User: The target is corrinoid adenosyltransferase from Bacillota, possibly just one domain of it, and the binder is an antibody Fv.

Target sequence: MSKIYTKTGDKGTTSLFGGSRVNKDSLKVEAYGTIDEVISYIGVAYSKIDVKELKEELNHIQKRLFTLGAELASDEKGMTYLKDLISKEDIESLEKLTDKYMDIAGPMTEFVIPGKNEASAHLHVARTIVRRAERRMVTLNAEQGLREEIRKYTNRLSDTLFAMARYLEETK

Starting Fv: VH: EVQLVESGGGLVQPGGSLRLSCAASGYTFTKYYMNWVRQAPGKGLEWVGMIDPEDGETRYNQKFKDRFTISVDKSKNTLYLQMNSLRAEDTAVYYCARGSEEENSNSFAYWGQGTLVTVSS VL: DIQMTQSPSSLSASVGDRVTITCRASKTILEELAWYQQKPGKAPKLLIYSADKLQSGVPSRFSGSGSGTDFTLTISSLQPEDFATYYCQQSVRKLSTFGQGTKVEIK

Computed backbone of the complex, before any changes:
């Protein structure tokens, strides 16, 4: 019988991609754990959306976040095995999505009551978790360095999720 | 069965006022957006505005925003259109219309028969 | 404001013909588009919502396609009861705009 658990995590440590052992509460583990949480919450919003184009865009974002998380979960050796990294084109894609959805949603008219639209509420939760991931990355960058691209992608993603949530709130 | 019945149309002089009513039945009134749409003789459809009967939120075609007011009376399941400062170009058949489900609430699945408003000296 | 332009403004067709009507939005409206049929003296009837979803009770010869700015209503085999005026409607931000209409006449 295959066991899903290995017991090595019981000592309060885990493995990075590439084999290094770190504490489970390390800056890297917290950062990529938070990205995993974002992917999951985007999935909750995705399940409530009936707009095909928005669903495709969110699913693509989840795939790019998996790539981002794999980089965060890698030590120096693990980085040499990665075949795909977050690029400047990925960042530009988010900027274009933000502009598109802000244009569709239009100017703010009055105070918006959060939660009137269930899918938008979930996107706002995901947005706050992205902001937490960004804070973890700022700390990690200061101590170990991070590629500019993953920090920028994370920063832009919060704006993109906000714009998508606004579209749902204003139209649905 | 859903029924929408407009009333209150008629002849009115320019500068005058008129209130249209739309009596709704056969469904839970507060669960669906309600709309006014007009059609001048021989012309196309023109959206006037909408109201969410639950909380009173309204949206208007900017063309009418200063002269027309949409309201509801929840106790009577009735939608109203108050039209002020009427002009000859406001001559039209006025329809009330209801959205369908939440995911397509802005598509008008149910319509009344319309009521004619004529603005003429 | 989003403007909706229908094409053509009128057309003549025979029973059995395939009819195509187009609608263009001045800005992207994603899938927030509906199609209506109206006969003289009657209220409009919803045919298609969310660009390509058929309203309950509408014959399957009607179909919608498109997203963004360019949308199409197709009648695959025109029937005698289909001679009417057709309107598109966008609804982004809960603000509706109708196209000017397309009259389908018997040839």
């Amino acid at each position: 019988m295959s066991k899903i658990y290995t017991k090595t995590g019981d000592k309060g440590t885990t493995s990075l991609f590439g084999g290094s052992r770190v504490n489970k509460d390390s800056l890297k583990v917290e950062a990529y754990g938070t990205i995993d949480e974002v992917i999951s919450y985007i999935g909750v919003a995705y399940s409530k959306i009936d707009v095909k184009e928005l669903k495709e865009e969110l699913n693509h974002i989840q795939k790019r976040l998996f790539t981002l998380g794999a980089e965060l979960a890698s030590d120096e050796k693990g980085m040499t095995y990665l075949k795909d990294l977050i690029s400047k084109e990925d960042i530009e894609s988010l900027e274009k999505l933000t502009d598109k959805y802000m244009d569709i949603a239009g100017p703010m008219t009055e105070f918006v009551i959060p939660g009137k639209n269930e899918a938008s509420a979930h996107l706002h939760v995901a947005r706050t978790i992205v902001r937490r991931a960004e804070r973890r990355m700022v700390t990690l960058n200061a101590e170990q360095g991070l590629r500019e691209e993953i920090r920028k992608y994370t920063n832009r993603l919060s704006d993109t999720l906000f714009a998508m949530a606004r579209y749902l709130e204003e139209t649905k | 069965e859903v029924q929408l019945v407009e009333s209150g149309g008629g002849l009115v002089q320019p500068g005058g006022s008129l209130r249209l009513s739309c009596a709704a039945s056969g469904y839970t009134f507060t669960k669906y957006y309600m709309n006014w749409v007009r059609q001048a003789p021989g012309k196309g459809l023109e959206w006037v505005g909408m109201i969410d009967p639950e909380d009173g939120e309204t949206r208007y075609n900017q063309k009418f925003k200063d002269r027309f007011t949409i309201s509801v009376d929840k106790s009577k399941n009735t939608l109203y259109l108050q039209m002020n400062s009427l002009r000859a170009e406001d001559t039209a058949v006025y329809y009330c219309a209801r959205g369908s489900e939440e995911e397509n609430s802005n598509s008008f699945a149910y319509w009344g028969q319309g009521t004619l408003v004529t603005v003429s000296s | 404001d989003i403007q909706m332009t229908q094409s053509p403004s009128s057309l003549s067709a025979s029973v059995g013909d395939r009819v195509t009507i187009t609608c263009r939005a001045s800005k992207t409206i994603l899938e927030e588009l509906a199609w209506y049929q109206q006969k003289p003296g009657k209220a409009p009837k919803l045919l298609i919502y969310s660009a390509d979803k058929l309203q309950s009770g509408v014959p399957s010869r009607f179909s919608g396609s498109g997203s963004g700015t360019d949308f199409t209503l197709t009648i695959s085999s025109l029937q005698p009861e289909d001679f009417a005026t057709y309107y598109c409607q966008q609804s982004v931000r809960k603000l509706s705009t109708f196209g000017q209409g397309t009259k389908v006449e018997i040839k």

Where does the antibody sit?

Reply: Nothing here is measured: a model predicts every structure and every effect on binding. The site combines helices and loops around target residues V51 to E53, Y101 to G106, K116, and Y167 to the terminal K172. Antibody residues take H: or L: for the heavy or light chain, and target residues have no prefix. Numbering is sequential along each chain. Each design builds on the incumbent, the best so far, and is compared with it.

User: L:L30 lies against Y101, I104 and Y167, and L:V92 against I104. L:E31 touches V51, pairs with K52 and hydrogen-bonds to the K52 and E53 backbone. What happens to binding with L:L30Q, L:E31W and L:V92Y?

Reply: Predicted binding decreases sharply, so the starting design stays. No reliable pose emerges to show new contacts. Lost nonpolar packing, lost charge and crowding by two aromatic rings are all plausible causes.

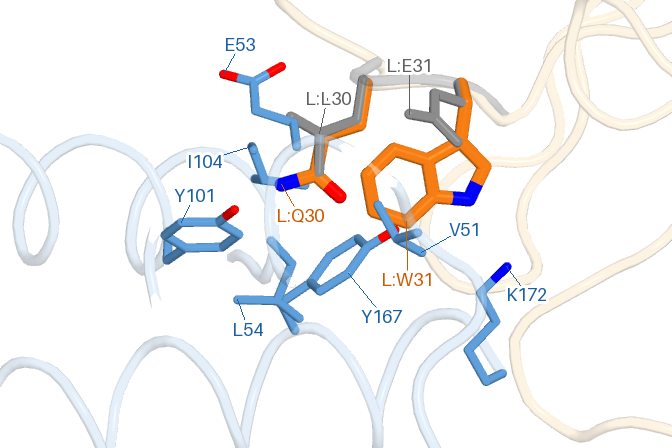
L:E31W and L:L30Q are overlaid on the incumbent's pose near V51, E53, Y101, I104 and Y167, with old side chains gray, new ones orange and target residues blue. These views use one predicted model apiece and draw its polar contacts as dashes; the text follows the consensus of the predictions, so the two can differ.

User: H:D55 forms a salt bridge with K116, while H:N104 and H:S107 make no lasting contact. Do H:D55K, H:N104S and H:S107G strengthen or weaken the complex?

Reply: They do neither, by prediction, and are not kept. None of the new residues holds the target. H:D52 also loses its bridge to K116, and L:R93 its bonds to the D103 and I104 backbone. This suggests that those two K116 bridges contribute little.

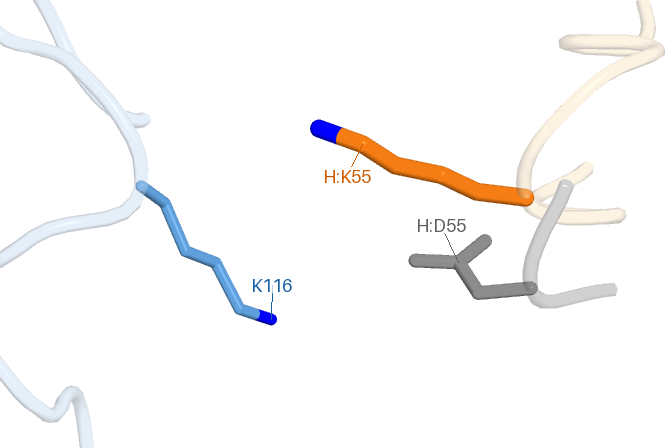
H:D55K is shown with target K116.

User: L:E31 and L:D52 both pair with K52. L:E32 hydrogen-bonds to Y167, touches T171 and pairs with K172. Are L:E31I, L:E32P and L:D52S enhancing, neutral or detrimental for affinity?

Reply: Strongly detrimental in the prediction, so the incumbent stands. The antibody cannot be placed with confidence. Removing three carboxylates that face lysines probably costs attraction, and proline may distort the loop.

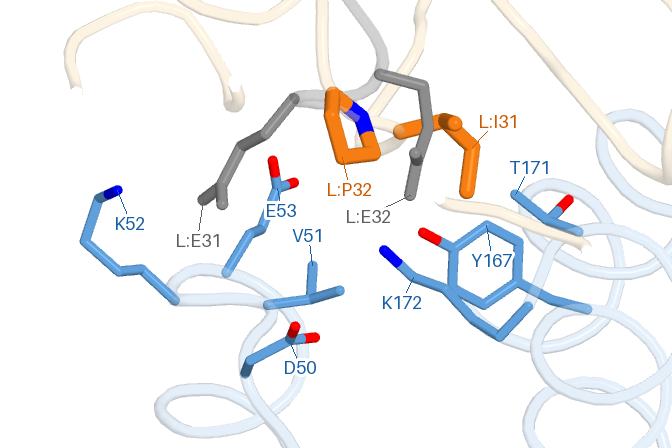
L:E31I and L:E32P are superimposed on the incumbent's pose beside K52, E53, Y167, T171 and K172.

User: H:Y33 only grazes K172, while L:L30 and L:V92 cover the nonpolar patch around I104. Do H:Y33W, L:L30I and L:V92P improve binding?

Reply: No, they make predicted binding worse and are dropped. L:I30 keeps the leucine's partners and adds E53 and K100, but L:P92 merely brushes I104 and T171, and H:W33 has no stable partner. L:T28 leaves I104, and L:E31 gains a bridge to K172 while losing its packing and backbone bond at K52. Poorer coverage of I104 may be part of the cost.

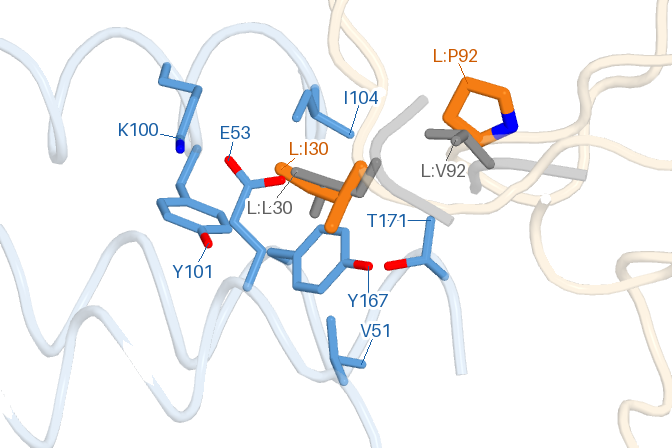
L:L30I and L:V92P appear with E53, K100, Y101, I104, Y167 and T171.

User: H:R59 pairs with E170, and H:E103 skims D50 and K172. L:R93 hydrogen-bonds to the backbone of D103, I104 and A105, rests on A105 and G106, and bonds to T171 through its own backbone. What happens with H:R59L, H:E103D and L:R93E?

Reply: Modelled binding falls steeply, leaving the incumbent in place. The pose is uncertain, but glutamate cannot donate hydrogen bonds to backbone carbonyls as arginine does. Losing the E170 bridge may add to the damage.

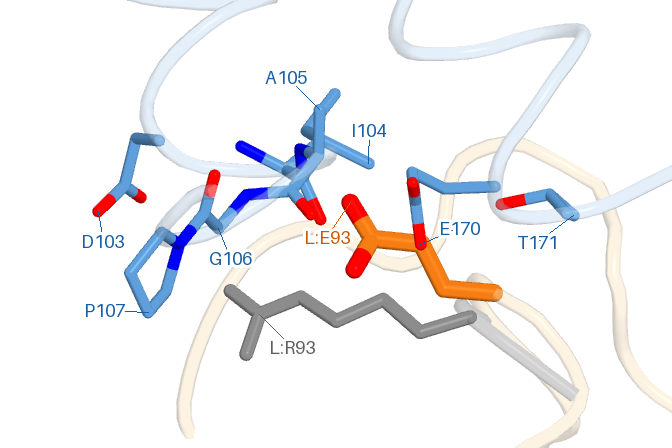
L:R93E is overlaid on the incumbent's pose near D103 to P107, E170 and T171.

User: L:E31 holds K52, L:V92 touches I104, and L:R93 grips the D103 to A105 backbone. Do L:E31I, L:V92I and L:R93K strengthen or weaken the complex?

Reply: They are predicted to weaken it greatly and are discarded. There is no trustworthy pose. Lysine keeps the charge but lacks arginine's spread of hydrogen-bond donors, which may matter, although losing L:E31 could also explain the result.

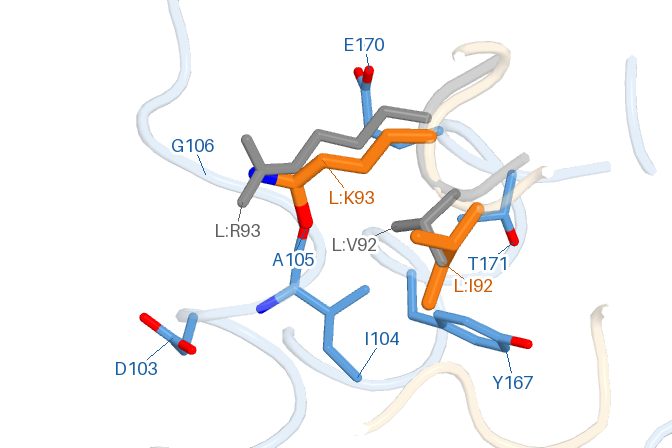
L:R93K and L:V92I are shown with D103 to G106, Y167, E170 and T171.

User: H:D55 pairs with K116, L:D52 pairs with K52, and L:R93 bonds to the backbone around I104. How would you classify H:D55A, L:D52L and L:R93S?

Reply: Highly detrimental to computed affinity, so nothing carries forward. No dependable arrangement is found. Serine is probably too short to replace arginine, and two salt bridges are removed at the same time.

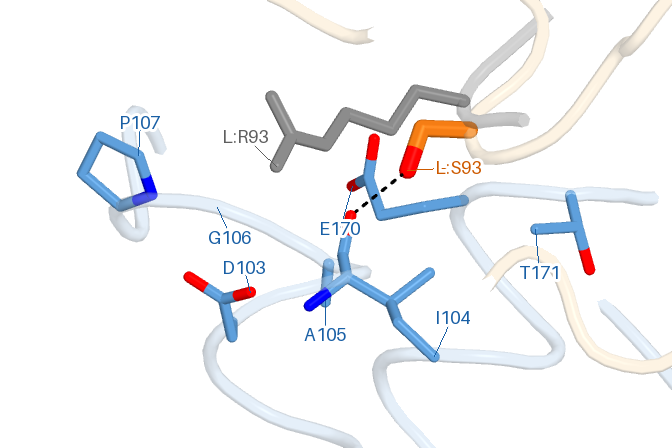
L:R93S appears beside D103 to P107, E170 and T171.

User: L:K94 rests on E170 and T171, close to the like charge of K116. H:E103 brushes D50 and K172, and L:R93 holds the backbone around I104. Do H:E103A, L:R93N and L:K94L improve binding?

Reply: No, expected binding is far worse, and the incumbent remains. The new contacts cannot be established. Shortening L:R93 and removing both positive charges from this loop may undo its hold near the target's C-terminus.

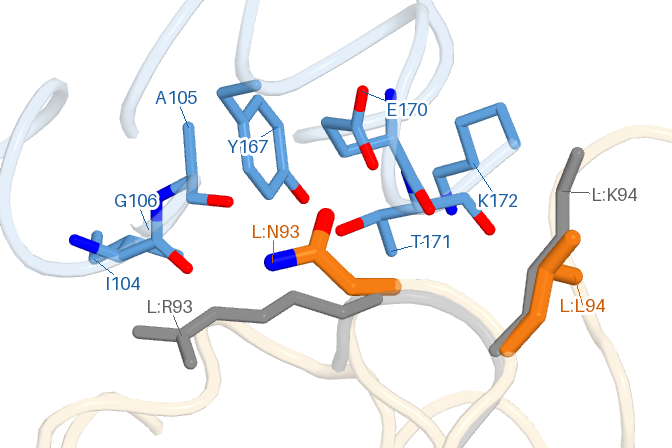
L:R93N and L:K94L are laid over the incumbent's pose near I104 to G106 and E170 to K172.

User: L:L30 sits on Y101, I104 and Y167, L:E31 on V51 to E53, and L:R93 on D103 to G106. What happens to binding with L:L30Q, L:E31I and L:R93S?

Reply: It drops heavily in the prediction, so these are set aside. No convincing pose remains. A polar group facing a nonpolar patch, a nonpolar group facing lysine and a much shorter hydrogen-bond donor could each contribute.

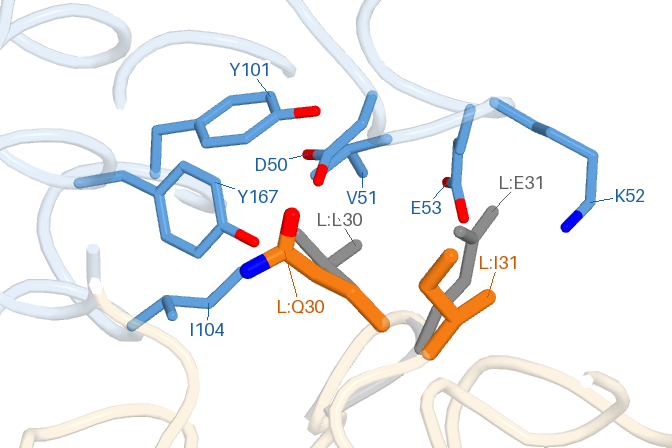
L:L30Q and L:E31I are superimposed on the incumbent's pose with D50 to E53, Y101, I104 and Y167.

User: H:R59 pairs with E170, H:N106 bonds to the T171 backbone, and L:R93 to the backbone around I104. Do H:R59S, H:N106D and L:R93F strengthen or weaken the complex?

Reply: They weaken the modelled complex and are not adopted. The antibody docks differently: H:D106 pairs with R127 and R131, L:F93 lies against T98, M102, D159, F162 and A163, and H:S59 has no persistent contact. These new interactions apparently fail to make up for the original ones.

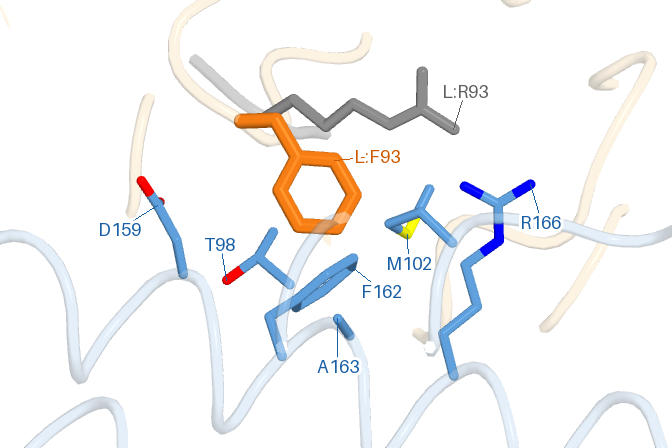
L:R93F is shown near T98, M102, D159, F162 and A163, with the incumbent laid onto the new pose.

User: H:S100 and H:S107 have no regular partners, while L:E32 contacts Y167, T171 and K172. Are H:S100L, H:S107G and L:E32D enhancing, neutral or detrimental?

Reply: Detrimental to predicted affinity, so the incumbent holds. L:D32 retains the Y167 hydrogen bond and K172 bridge, but neither it nor L:K94 now packs against T171, and L:R93 loses its D103 bond. Glutamate's extra reach may matter, though the heavy-chain substitutions could also alter loop shape.

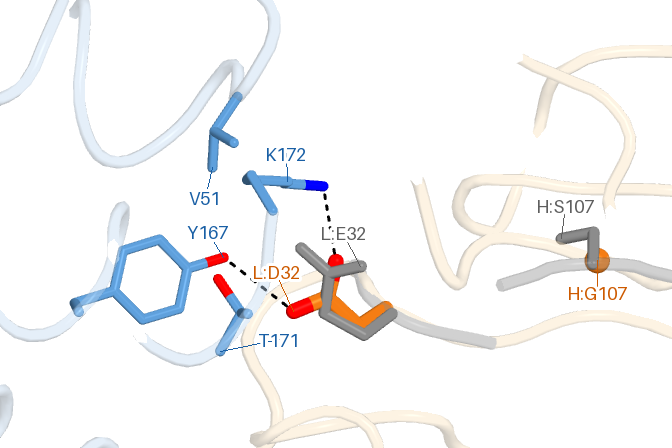
L:E32D and H:S107G appear with V51, Y167, T171 and K172.

User: H:E57 pairs with K116, H:A109 has no steady contact, and L:K94 touches E170 and T171 near the positive K116. Do H:E57K, H:A109S and L:K94R improve binding?

Reply: Yes, predicted binding improves, and all three enter the new incumbent. H:K57 pairs with E110, L:R94 hydrogen-bonds to the backbone of E169, E170 and K172, and H:S109 remains uninvolved. H:R59 adds a bond to the E170 backbone, L:E32 packs against K172, and L:K53 pairs with D50. The H:D55 bridge to K116 goes, as do the bonds from L:E31 to E53 and L:R93 to D103. Arginine plausibly suits the exposed carbonyls at the helix end, but its contribution is not isolated.

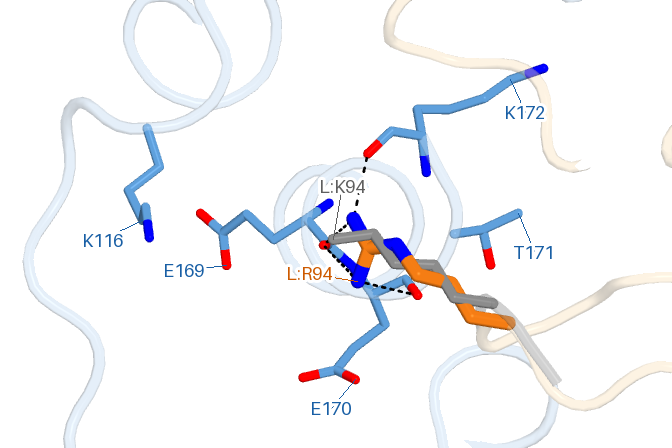
L:K94R is shown with K116 and E169 to K172.

User: H:K57 now pairs with E110, L:L30 touches V51, E53, Y101, I104 and Y167, and L:E32 holds Y167, T171 and K172. What happens with H:K57N, L:L30R and L:E32N?

Reply: Computed binding decreases greatly, so the incumbent is unchanged. The placement is too uncertain to interpret. Arginine probably fits the largely nonpolar patch poorly, and neither asparagine can preserve a salt bridge.

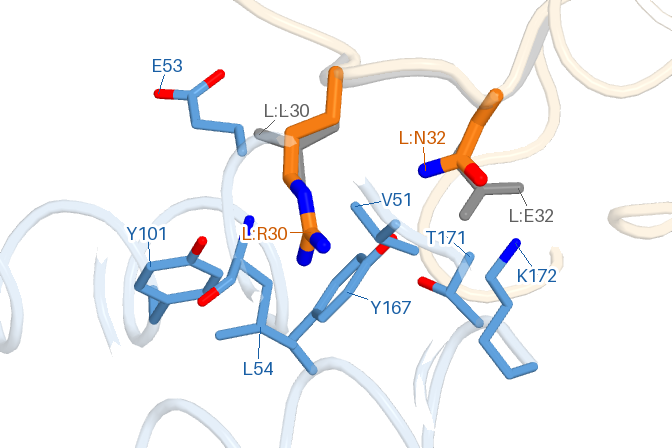
L:L30R and L:E32N are overlaid on the incumbent's pose near V51, E53, Y101, Y167, T171 and K172.

User: H:N106 bonds to the T171 backbone, L:D52 pairs with K52, and L:V92 touches I104. Do H:N106Q, L:D52S and L:V92I strengthen or weaken the complex?

Reply: They strengthen it in the prediction, and this design becomes the incumbent. L:I92 still lies against I104, while H:Q106 only grazes T171 and K172, and L:S52 hardly reaches K52. H:S105 gains a hydrogen bond to K172, and H:E103 meets N117 but nears the like charge of E118. A bridge from L:K27 to D103 and packing between L:R93 and I104 are lost. Isoleucine may fill the space better, or the heavy-chain loop may settle more favorably, but the contacts give no clear explanation.

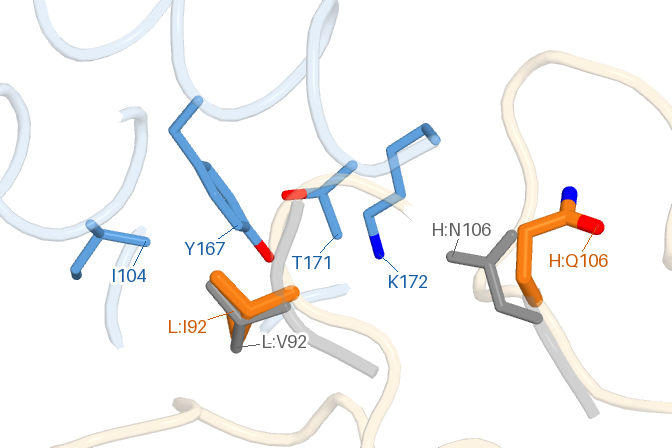
L:V92I and H:N106Q appear with I104, Y167, T171 and K172.

User: Which design is best overall?

Reply: This incumbent, which carries H:E57K, H:N106Q, H:A109S, L:D52S, L:V92I and L:K94R. Its predicted binding is far better than the starting design's, with moderate confidence in the interface.

Final Fv: VH: EVQLVESGGGLVQPGGSLRLSCAASGYTFTKYYMNWVRQAPGKGLEWVGMIDPEDGKTRYNQKFKDRFTISVDKSKNTLYLQMNSLRAEDTAVYYCARGSEEENSQSFSYWGQGTLVTVSS VL: DIQMTQSPSSLSASVGDRVTITCRASKTILEELAWYQQKPGKAPKLLIYSASKLQSGVPSRFSGSGSGTDFTLTISSLQPEDFATYYCQQSIRRLSTFGQGTKVEIK

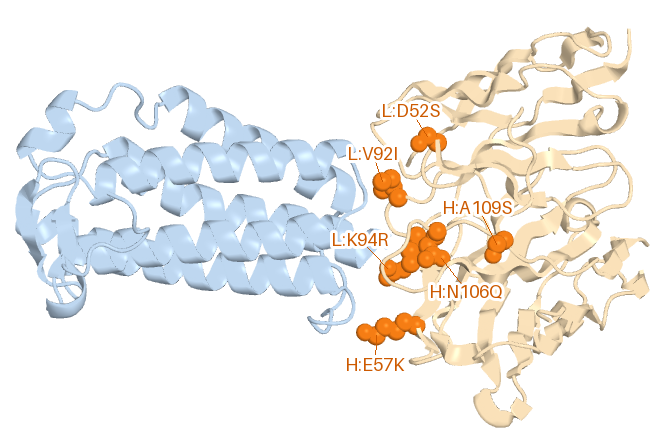
The whole final complex shows the target in pale blue and the antibody in pale orange, with side chains that differ from the start as orange spheres.

User: What does this target want from a binder?

Reply: The predictions favor an interface carried mainly by the light chain, although substitutions come in groups, so each preference is an inference. Arginines at L:93 and L:94 supply hydrogen bonds to the backbone around I104 and at the C-terminus. Leucine at L:30 and isoleucine or valine at L:92 cover I104, helped by L:T28. Glutamate at L:31 engages K52, and glutamate at L:32 reaches Y167, T171 and K172. Around this core, H:R59 pairs with E170, L:K53 with D50 and H:D52 with K116, while H:S105 bonds to K172. The starting bridges from H:D55, H:E57 and L:D52 appear dispensable.

The predictions disfavor polar or charged residues at L:30, proline in these light-chain contact loops, and nonpolar residues at L:31. Every design that replaces L:L30, L:E31, L:E32 or L:R93 fares worse, even when the replacement is chemically similar.